A binder for this site on a DUF892 family protein faces a mixed chemical problem: a mostly helical surface where aromatic and aliphatic side chains lie among acidic and neutral polar ones.

The target sequence is: MNLNIYLGLLHKGEQTLADSFRQVAEGHGAEPDVHFLCQTLAKQCDHHEELLAPLAERYGEDGSDDEPERLHADGLSETRGGPVGLLRDLQDLYLLATLVDATWTVVEQAGSALRDKELLSAVEKCQAETQQQISWLKTRMKQAAPQALLVAE

The starting minibinder, 65 residues long, is: SEERERELRKAKRRLATLKRKKAFSVPETFDLNAAGVIDPEEKSKILGAEAKQIQEAAERVAELQ

Co-folded model of the target and the binder:
Amino acid sequence: MNLNIYLGLLHKGEQTLADSFRQVAEGHGAEPDVHFLCQTLAKQCDHHEELLAPLAERYGEDGSDDEPERLHADGLSETRGGPVGLLRDLQDLYLLATLVDATWTVVEQAGSALRDKELLSAVEKCQAETQQQISWLKTRMKQAAPQALLVAE
Amino acid sequence: SEERERELRKAKRRLATLKRKKAFSVPETFDLNAAGVIDPEEKSKILGAEAKQIQEAAERVAELQ
């Protein structure tokens, strides 16, 4: 069974996304909506990790030698300055969140086939929040783009 | 002086930029609160910080006029 590998990818993805939201919040204190909202979104990712923990144990988290490095999401090592830097940081968050969303979608198919109600409940809650994160990131990139691409020097 | 006029134009541009940002941010912040993504305290922090930035930028413009 390879479900445990994908639960590991999902856990790592949520952890990376949480860390990246926190880095963006810290790096963009001059943008109040970004600064405060990214902290809240990082806490959502922390909660998704909490919901994943019992599911990872259920499906045999004996992957100590089989760490999921496939489709790994590298987080932000540092944020970027200026309006273009904000835009690029938002794009990186969007890509990370989209990878997490795709991973939830794959896990959902396994949960449906297994009829695991606890797993499906976690998917429903967590993926809905991840999709809200993606939606906000896309809207925020739209708002940031004219200043970054046309006005800023 | 020319330097003061340059600083005044810069300050006015910053104020205009902040007002445009707030015009997009306020409805989105209310929507996020209504959706339960943020609570009233977080909404207040975002809106308050934006209002303070605008107030400070407006004071800078007034100083240079």

Each step compares a variant with the incumbent, the best design so far. All structures and outcomes here are computed, and none has been measured at the bench.

Problem 1. Binder Lys21, in helix 1, forms a salt bridge with target Glu31. Binder Gln53, in helix 2, hydrogen-bonds to the target's Ala30 backbone and rests against its Pro32. How does K21R+Q53I fare?

Solution. It is inferior by the score. Arg21 pairs with target Glu31 and Asp33 but approaches the target's positive Arg140. Ile53 keeps the proline contact without the hydrogen bond, and binder Glu28 loses its bond to target Trp136. Repulsion or lost bonds could be responsible.

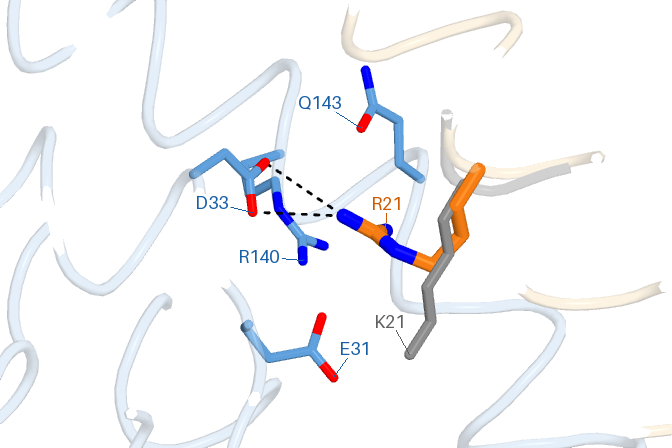
K21R, with the old side chain gray, the new one orange, and target Glu31, Asp33, Arg140 and Gln143 blue. Each close-up shows one of several predicted models, with close polar atoms joined by dashes; a bond that most other predictions lack is treated as absent in the text.

Problem 2. Binder Ile46, in helix 2, lies against target Asp33 and Phe36. What happens when it changes alongside the salt-bridging Lys21, in K21G+I46E?

Solution. The pair is expected to hurt badly, and no reliable binding arrangement emerges. Glycine cannot form the salt bridge, and glutamate probably repels target Asp33.

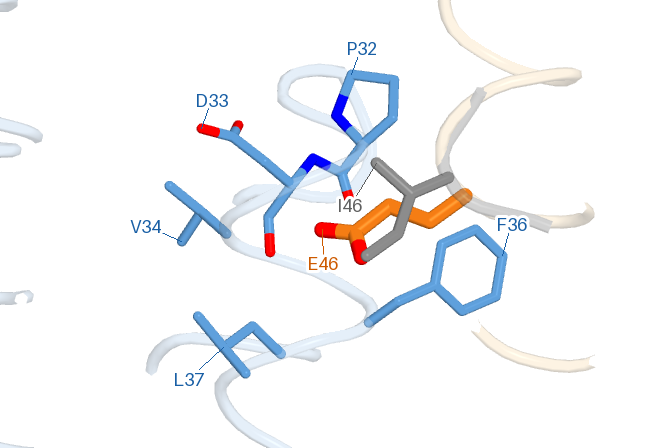
I46E laid onto the incumbent's pose, near target Pro32, Asp33 and Phe36.

Problem 3. Binder Glu28 (helix 1) touches and hydrogen-bonds to target Trp136, near the like-charged Asp33. Binder Glu42 (helix 2) touches and bonds to target Thr40. What does E28L+E42F do?

Solution. By the score it is far inferior, leaving the binder's placement uncertain. These bulky hydrophobic groups may fit poorly, though no contacts confirm this.

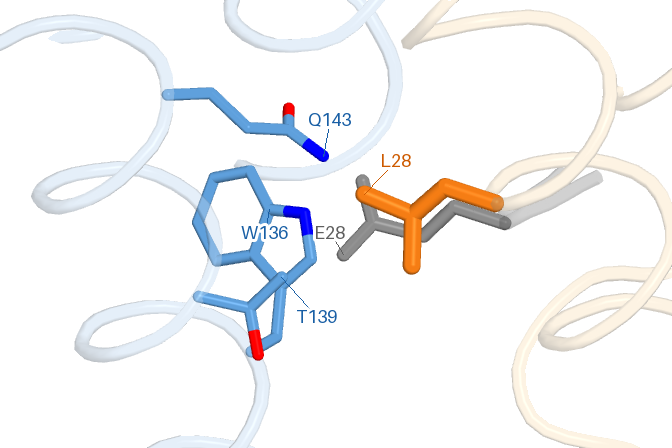
E28L with target Trp136, Thr139 and Gln143.

Problem 4. Binder Phe24 (helix 1) leans on target Gln143, while binder Glu50 (helix 2) meets target Pro32, close to Asp33. How does F24P+E50Q compare?

Solution. This variant is far inferior by the score and has no dependable pose. Proline disrupts helices and is the likelier culprit, but this step cannot separate the substitutions.

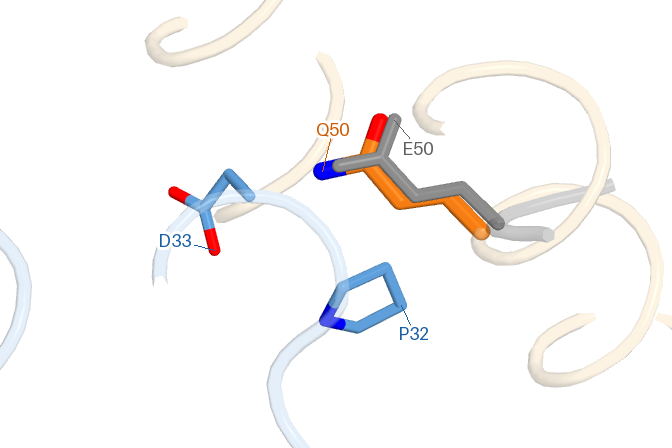
E50Q with target Pro32 and Asp33.

Problem 5. F24S+I46H alters the binder's contacts with target Gln143 and with target Asp33 and Phe36, respectively. What follows?

Solution. It is expected to hurt greatly. The complex becomes uncertain, plausibly because hydrophobic packing groups give way to more polar ones.

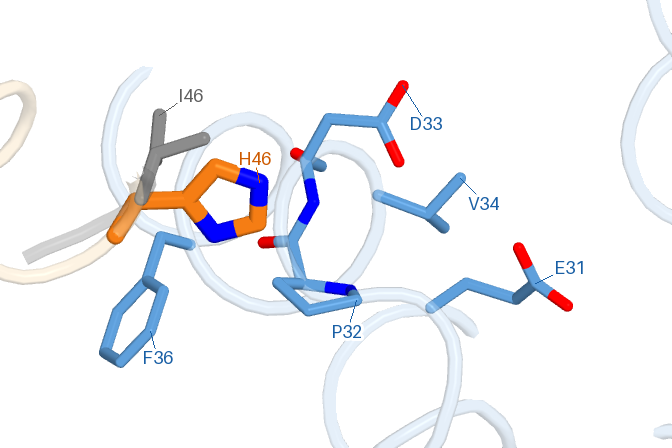
I46H laid onto the incumbent's pose, near target Pro32, Asp33 and Phe36.

Problem 6. In the binder's loop, Val37 only grazes target Leu37, Thr40, Leu41, Gln44 and Gln132, while its neighbour Ile38 sits against target Thr40. What comes of V37I+I38Q?

Solution. The result is far inferior by the score, with no convincing docking. Extra bulk may crowd the loop, or glutamine may pack less well than isoleucine.

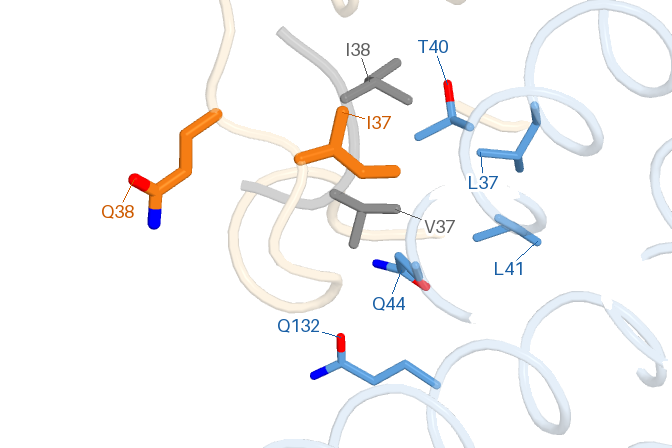
V37I+I38Q with target Leu37, Thr40, Leu41, Gln44 and Gln132.

Problem 7. Binder Arg14 and Thr29, both in helix 1, make no lasting target contact. Does R14K+T29S matter?

Solution. It is expected to hurt. Binder Leu32, Ile38 and Ile46 gain contacts with target Trp136, Leu37 and Pro32, respectively, but binder Glu28 lets go of Trp136. The effect seems indirect, and the contacts do not clearly explain it.

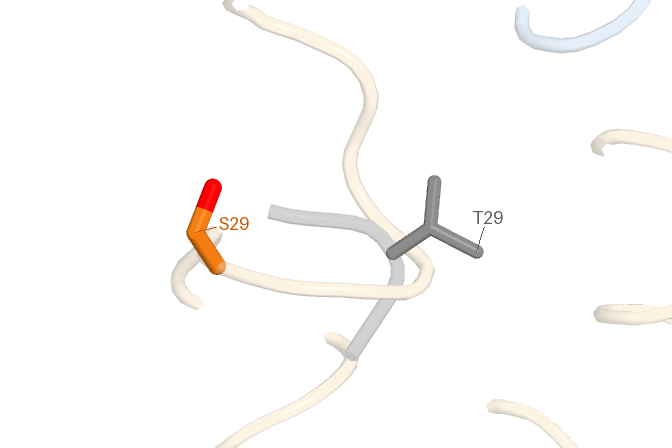
T29S with the old binder laid onto the new pose and no target residue near enough to draw.

Problem 8. In helix 2, binder Lys45 lies along target Phe36, and binder Glu50 touches target Pro32 beside Asp33. What is the effect of K45L+E50D?

Solution. The score marks it as far inferior, and no trustworthy pose remains. Shorter side chains may lose their packing, while aspartate retains the negative charge.

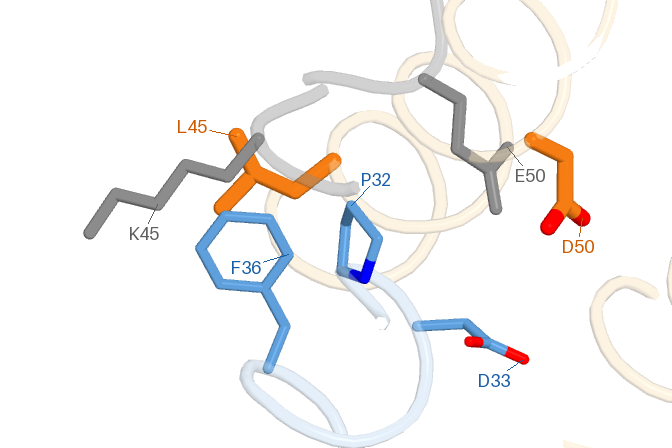
K45L+E50D with target Pro32, Asp33 and Phe36.

Problem 9. I38L+Q53I changes the binder's loop contact with target Thr40 and its helix 2 contact with target Ala30 and Pro32. Where does it rank?

Solution. It is far inferior by the score and cannot be placed reliably. As in step 1, Ile53 lacks a hydrogen-bonding side chain, and leucine's different branching may also suit the loop poorly.

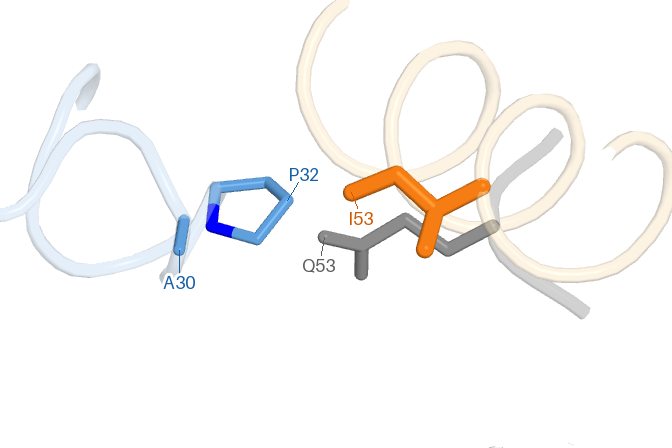
Q53I with target Ala30 and Pro32.

Problem 10. The incumbent is still the starting design, with Glu50 against target Pro32 and near Asp33. What does E50Q do alone?

Solution. It is expected to help greatly and makes the new incumbent. Gln50 keeps the proline contact, and its neutral amide, similar in size to the acid, probably relieves repulsion from target Asp33. This points to F24P as the trouble in step 4.

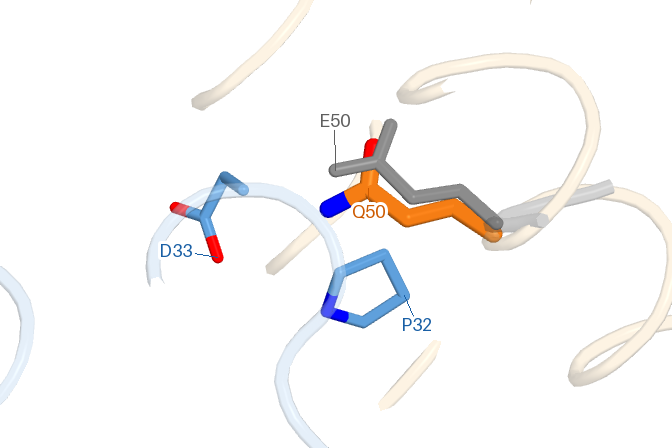
E50Q beside target Pro32 and Asp33.

Problem 11. Binder Arg20, in helix 1, has no consistent target partner. How does R20T fare?

Solution. The score is essentially unchanged, so the incumbent stays. Thr20 also lacks a partner, which may explain the indifference.

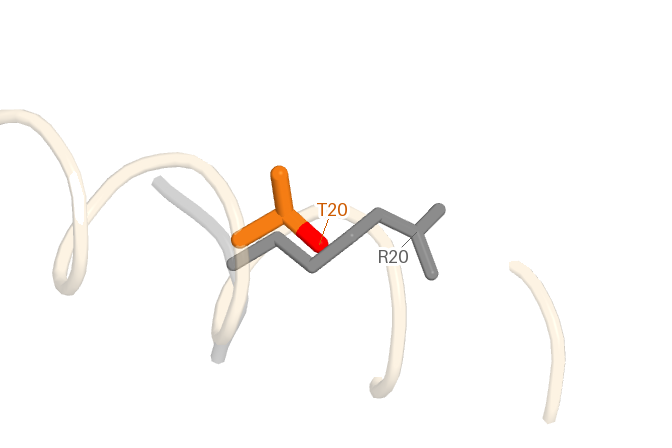
R20T, with no target residue close enough to draw.

Problem 12. Binder Glu28 still touches and hydrogen-bonds to target Trp136, and binder Glu42 bonds to target Thr40. What about E28V+E42V?

Solution. This pair is superior by the score and is carried forward. Val28 only brushes target Trp136 and Thr139, and Val42 skims target Phe36 and Thr40. Binder Val37 and Ile46 gain packing with target Gln132 and Pro32, respectively. The hydrogen bonds appear dispensable. Shedding negative charge near an acidic patch may help, provided the replacements are compact, unlike those in step 3.

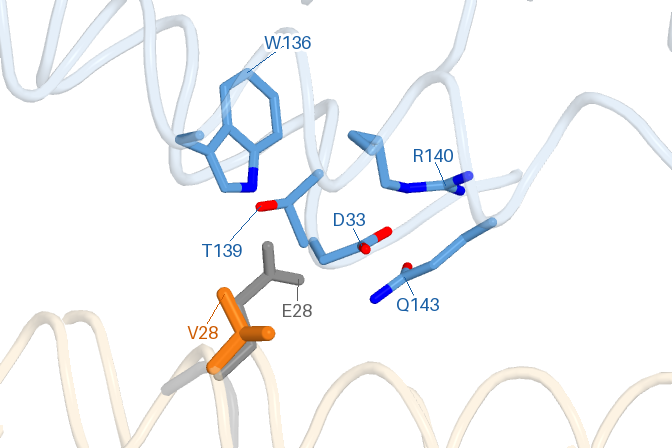
E28V with target Asp33, Trp136 and Thr139.

Problem 13. Binder Phe24 contacts target Gln143, whereas binder Pro40, in helix 2, has no regular partner. What results from F24L+P40D?

Solution. It is expected to help, and both substitutions join the incumbent. Leu24 keeps the packing and adds a backbone hydrogen bond to target Gln143, although binder Val37 loses its packing with target Gln132. Asp40 makes no stable target contact. Leucine may fit better, or aspartate may favor the start of the helix, but neither is tested alone.

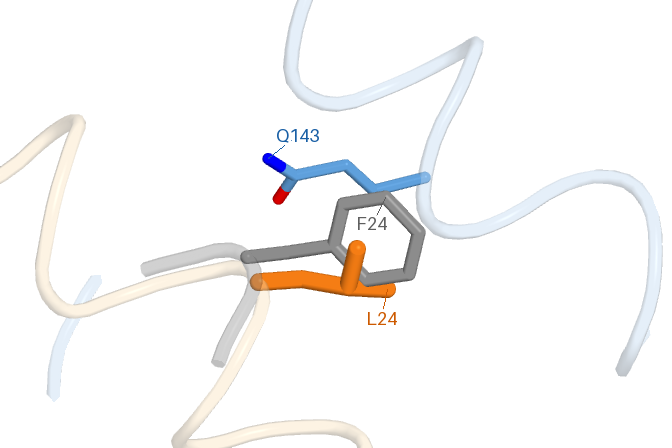
F24L with target Gln143.

Problem 14. Binder Leu24 now engages target Gln143, and binder Ile46 spans target Pro32, Asp33 and Phe36. How does L24V+I46E compare?

Solution. It is far inferior by the score, without a credible pose. As in step 2, an acid beside target Asp33 is suspect, though valine's shorter reach could contribute.

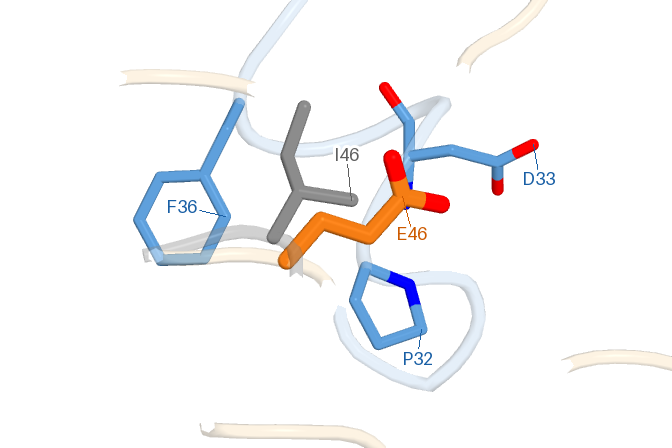
I46E laid onto the incumbent's pose, with target Pro32, Asp33 and Phe36.

Problem 15. Gln65 ends the binder in a loop, without sustained target contact. What does Q65L change?

Solution. The score stays about level, and the substitution is not kept. Leu65 likewise finds no partner, so its hydrophobic surface presumably adds little.

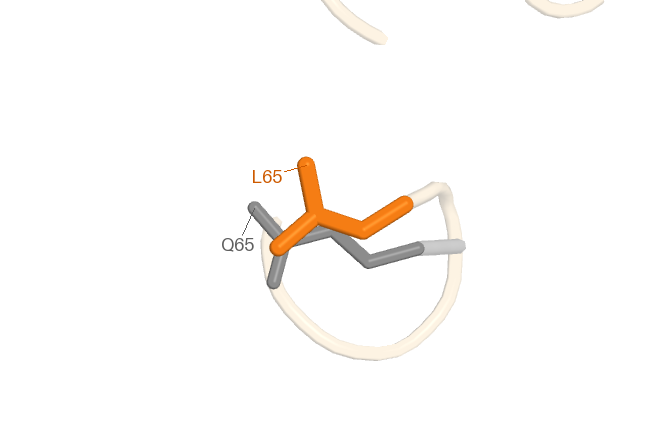
Q65L, with no target residue within drawing range.

Problem 16. Binder Leu32, in helix 1, rests on target Leu37, while binder Ile46 covers target Pro32, Asp33 and Phe36. What does L32P+I46V do?

Solution. It is expected to hurt severely. Val46 keeps the same partners, but the new proline loses hold of the target. The pose shifts, moving binder Ile38 from target Thr40 to Leu37. Lost packing and helix distortion by proline are plausible causes.

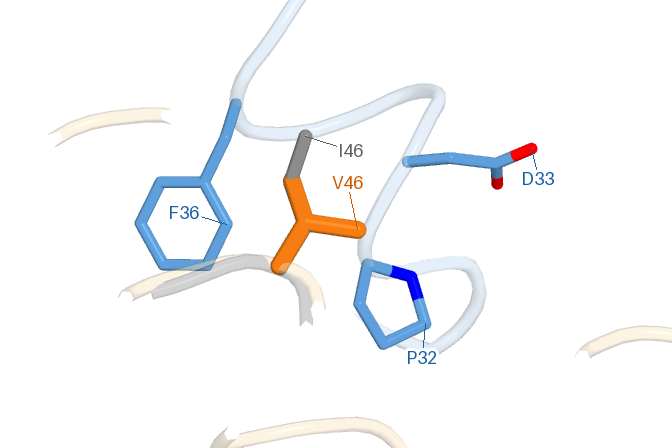
I46V with target Pro32, Asp33 and Phe36.

Problem 17. With those same contacts in place, how does L32V+I46Y fare?

Solution. By the score it is far inferior, and its binding geometry is unresolved. Valine may fall short of target Leu37, while tyrosine may crowd the patch around target Phe36.

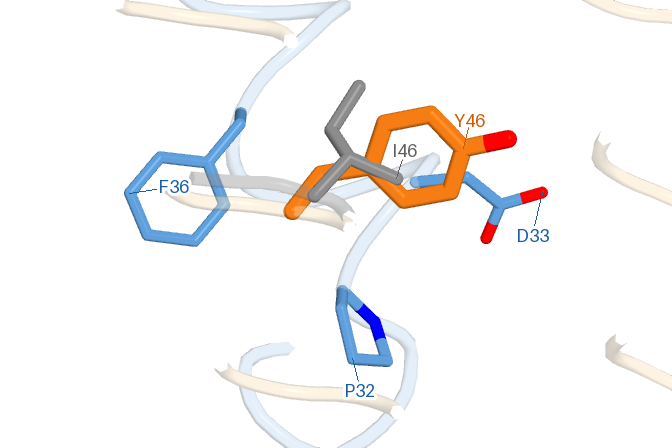
I46Y with target Pro32, Asp33 and Phe36.

The best design of the series comes from step 13 and carries F24L+E28V+P40D+E42V+E50Q. It is far superior to the start by the score, with a confidently predicted interface.

Its sequence is: SEERERELRKAKRRLATLKRKKALSVPVTFDLNAAGVIDDEVKSKILGAQAKQIQEAAERVAELQ

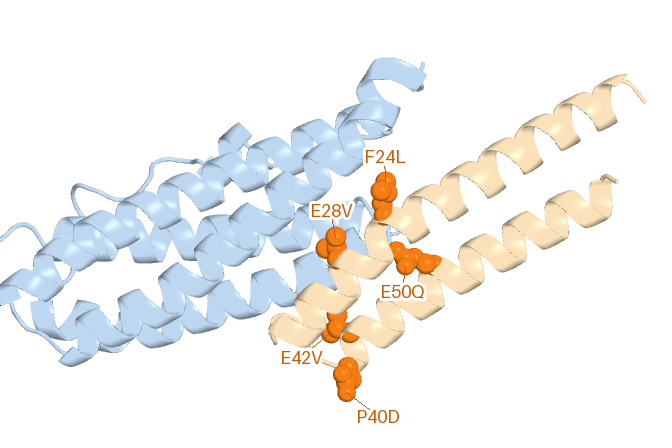
The final complex, with the target pale blue, the binder pale orange and side chains that differ from the start as orange spheres.

The predictions favor a binder whose helix 2 covers target Pro32, Asp33 and Phe36. A medium-sized hydrophobic residue, Ile46, lies at the centre, with binder Lys45 against the target's phenylalanine and binder Ala49 and Gln50 against its proline. The clearest single lesson is to use a neutral amide in place of an acid at position 50.

Around this patch, the preferred design sets aliphatic Leu24, Leu32 and Ile38 against target Gln143, Leu37 and Thr40, respectively. It keeps a positive Lys21 for target Glu31 and a hydrogen-bonding Gln53 for the target's Ala30 backbone, with compact valines favored jointly at binder positions 28 and 42. Although the evidence comes mostly from paired substitutions, the predictions argue against acids near target Asp33, prolines within helix 1, bulky replacements at 28 and 42 together, and polar or aromatic side chains at 46.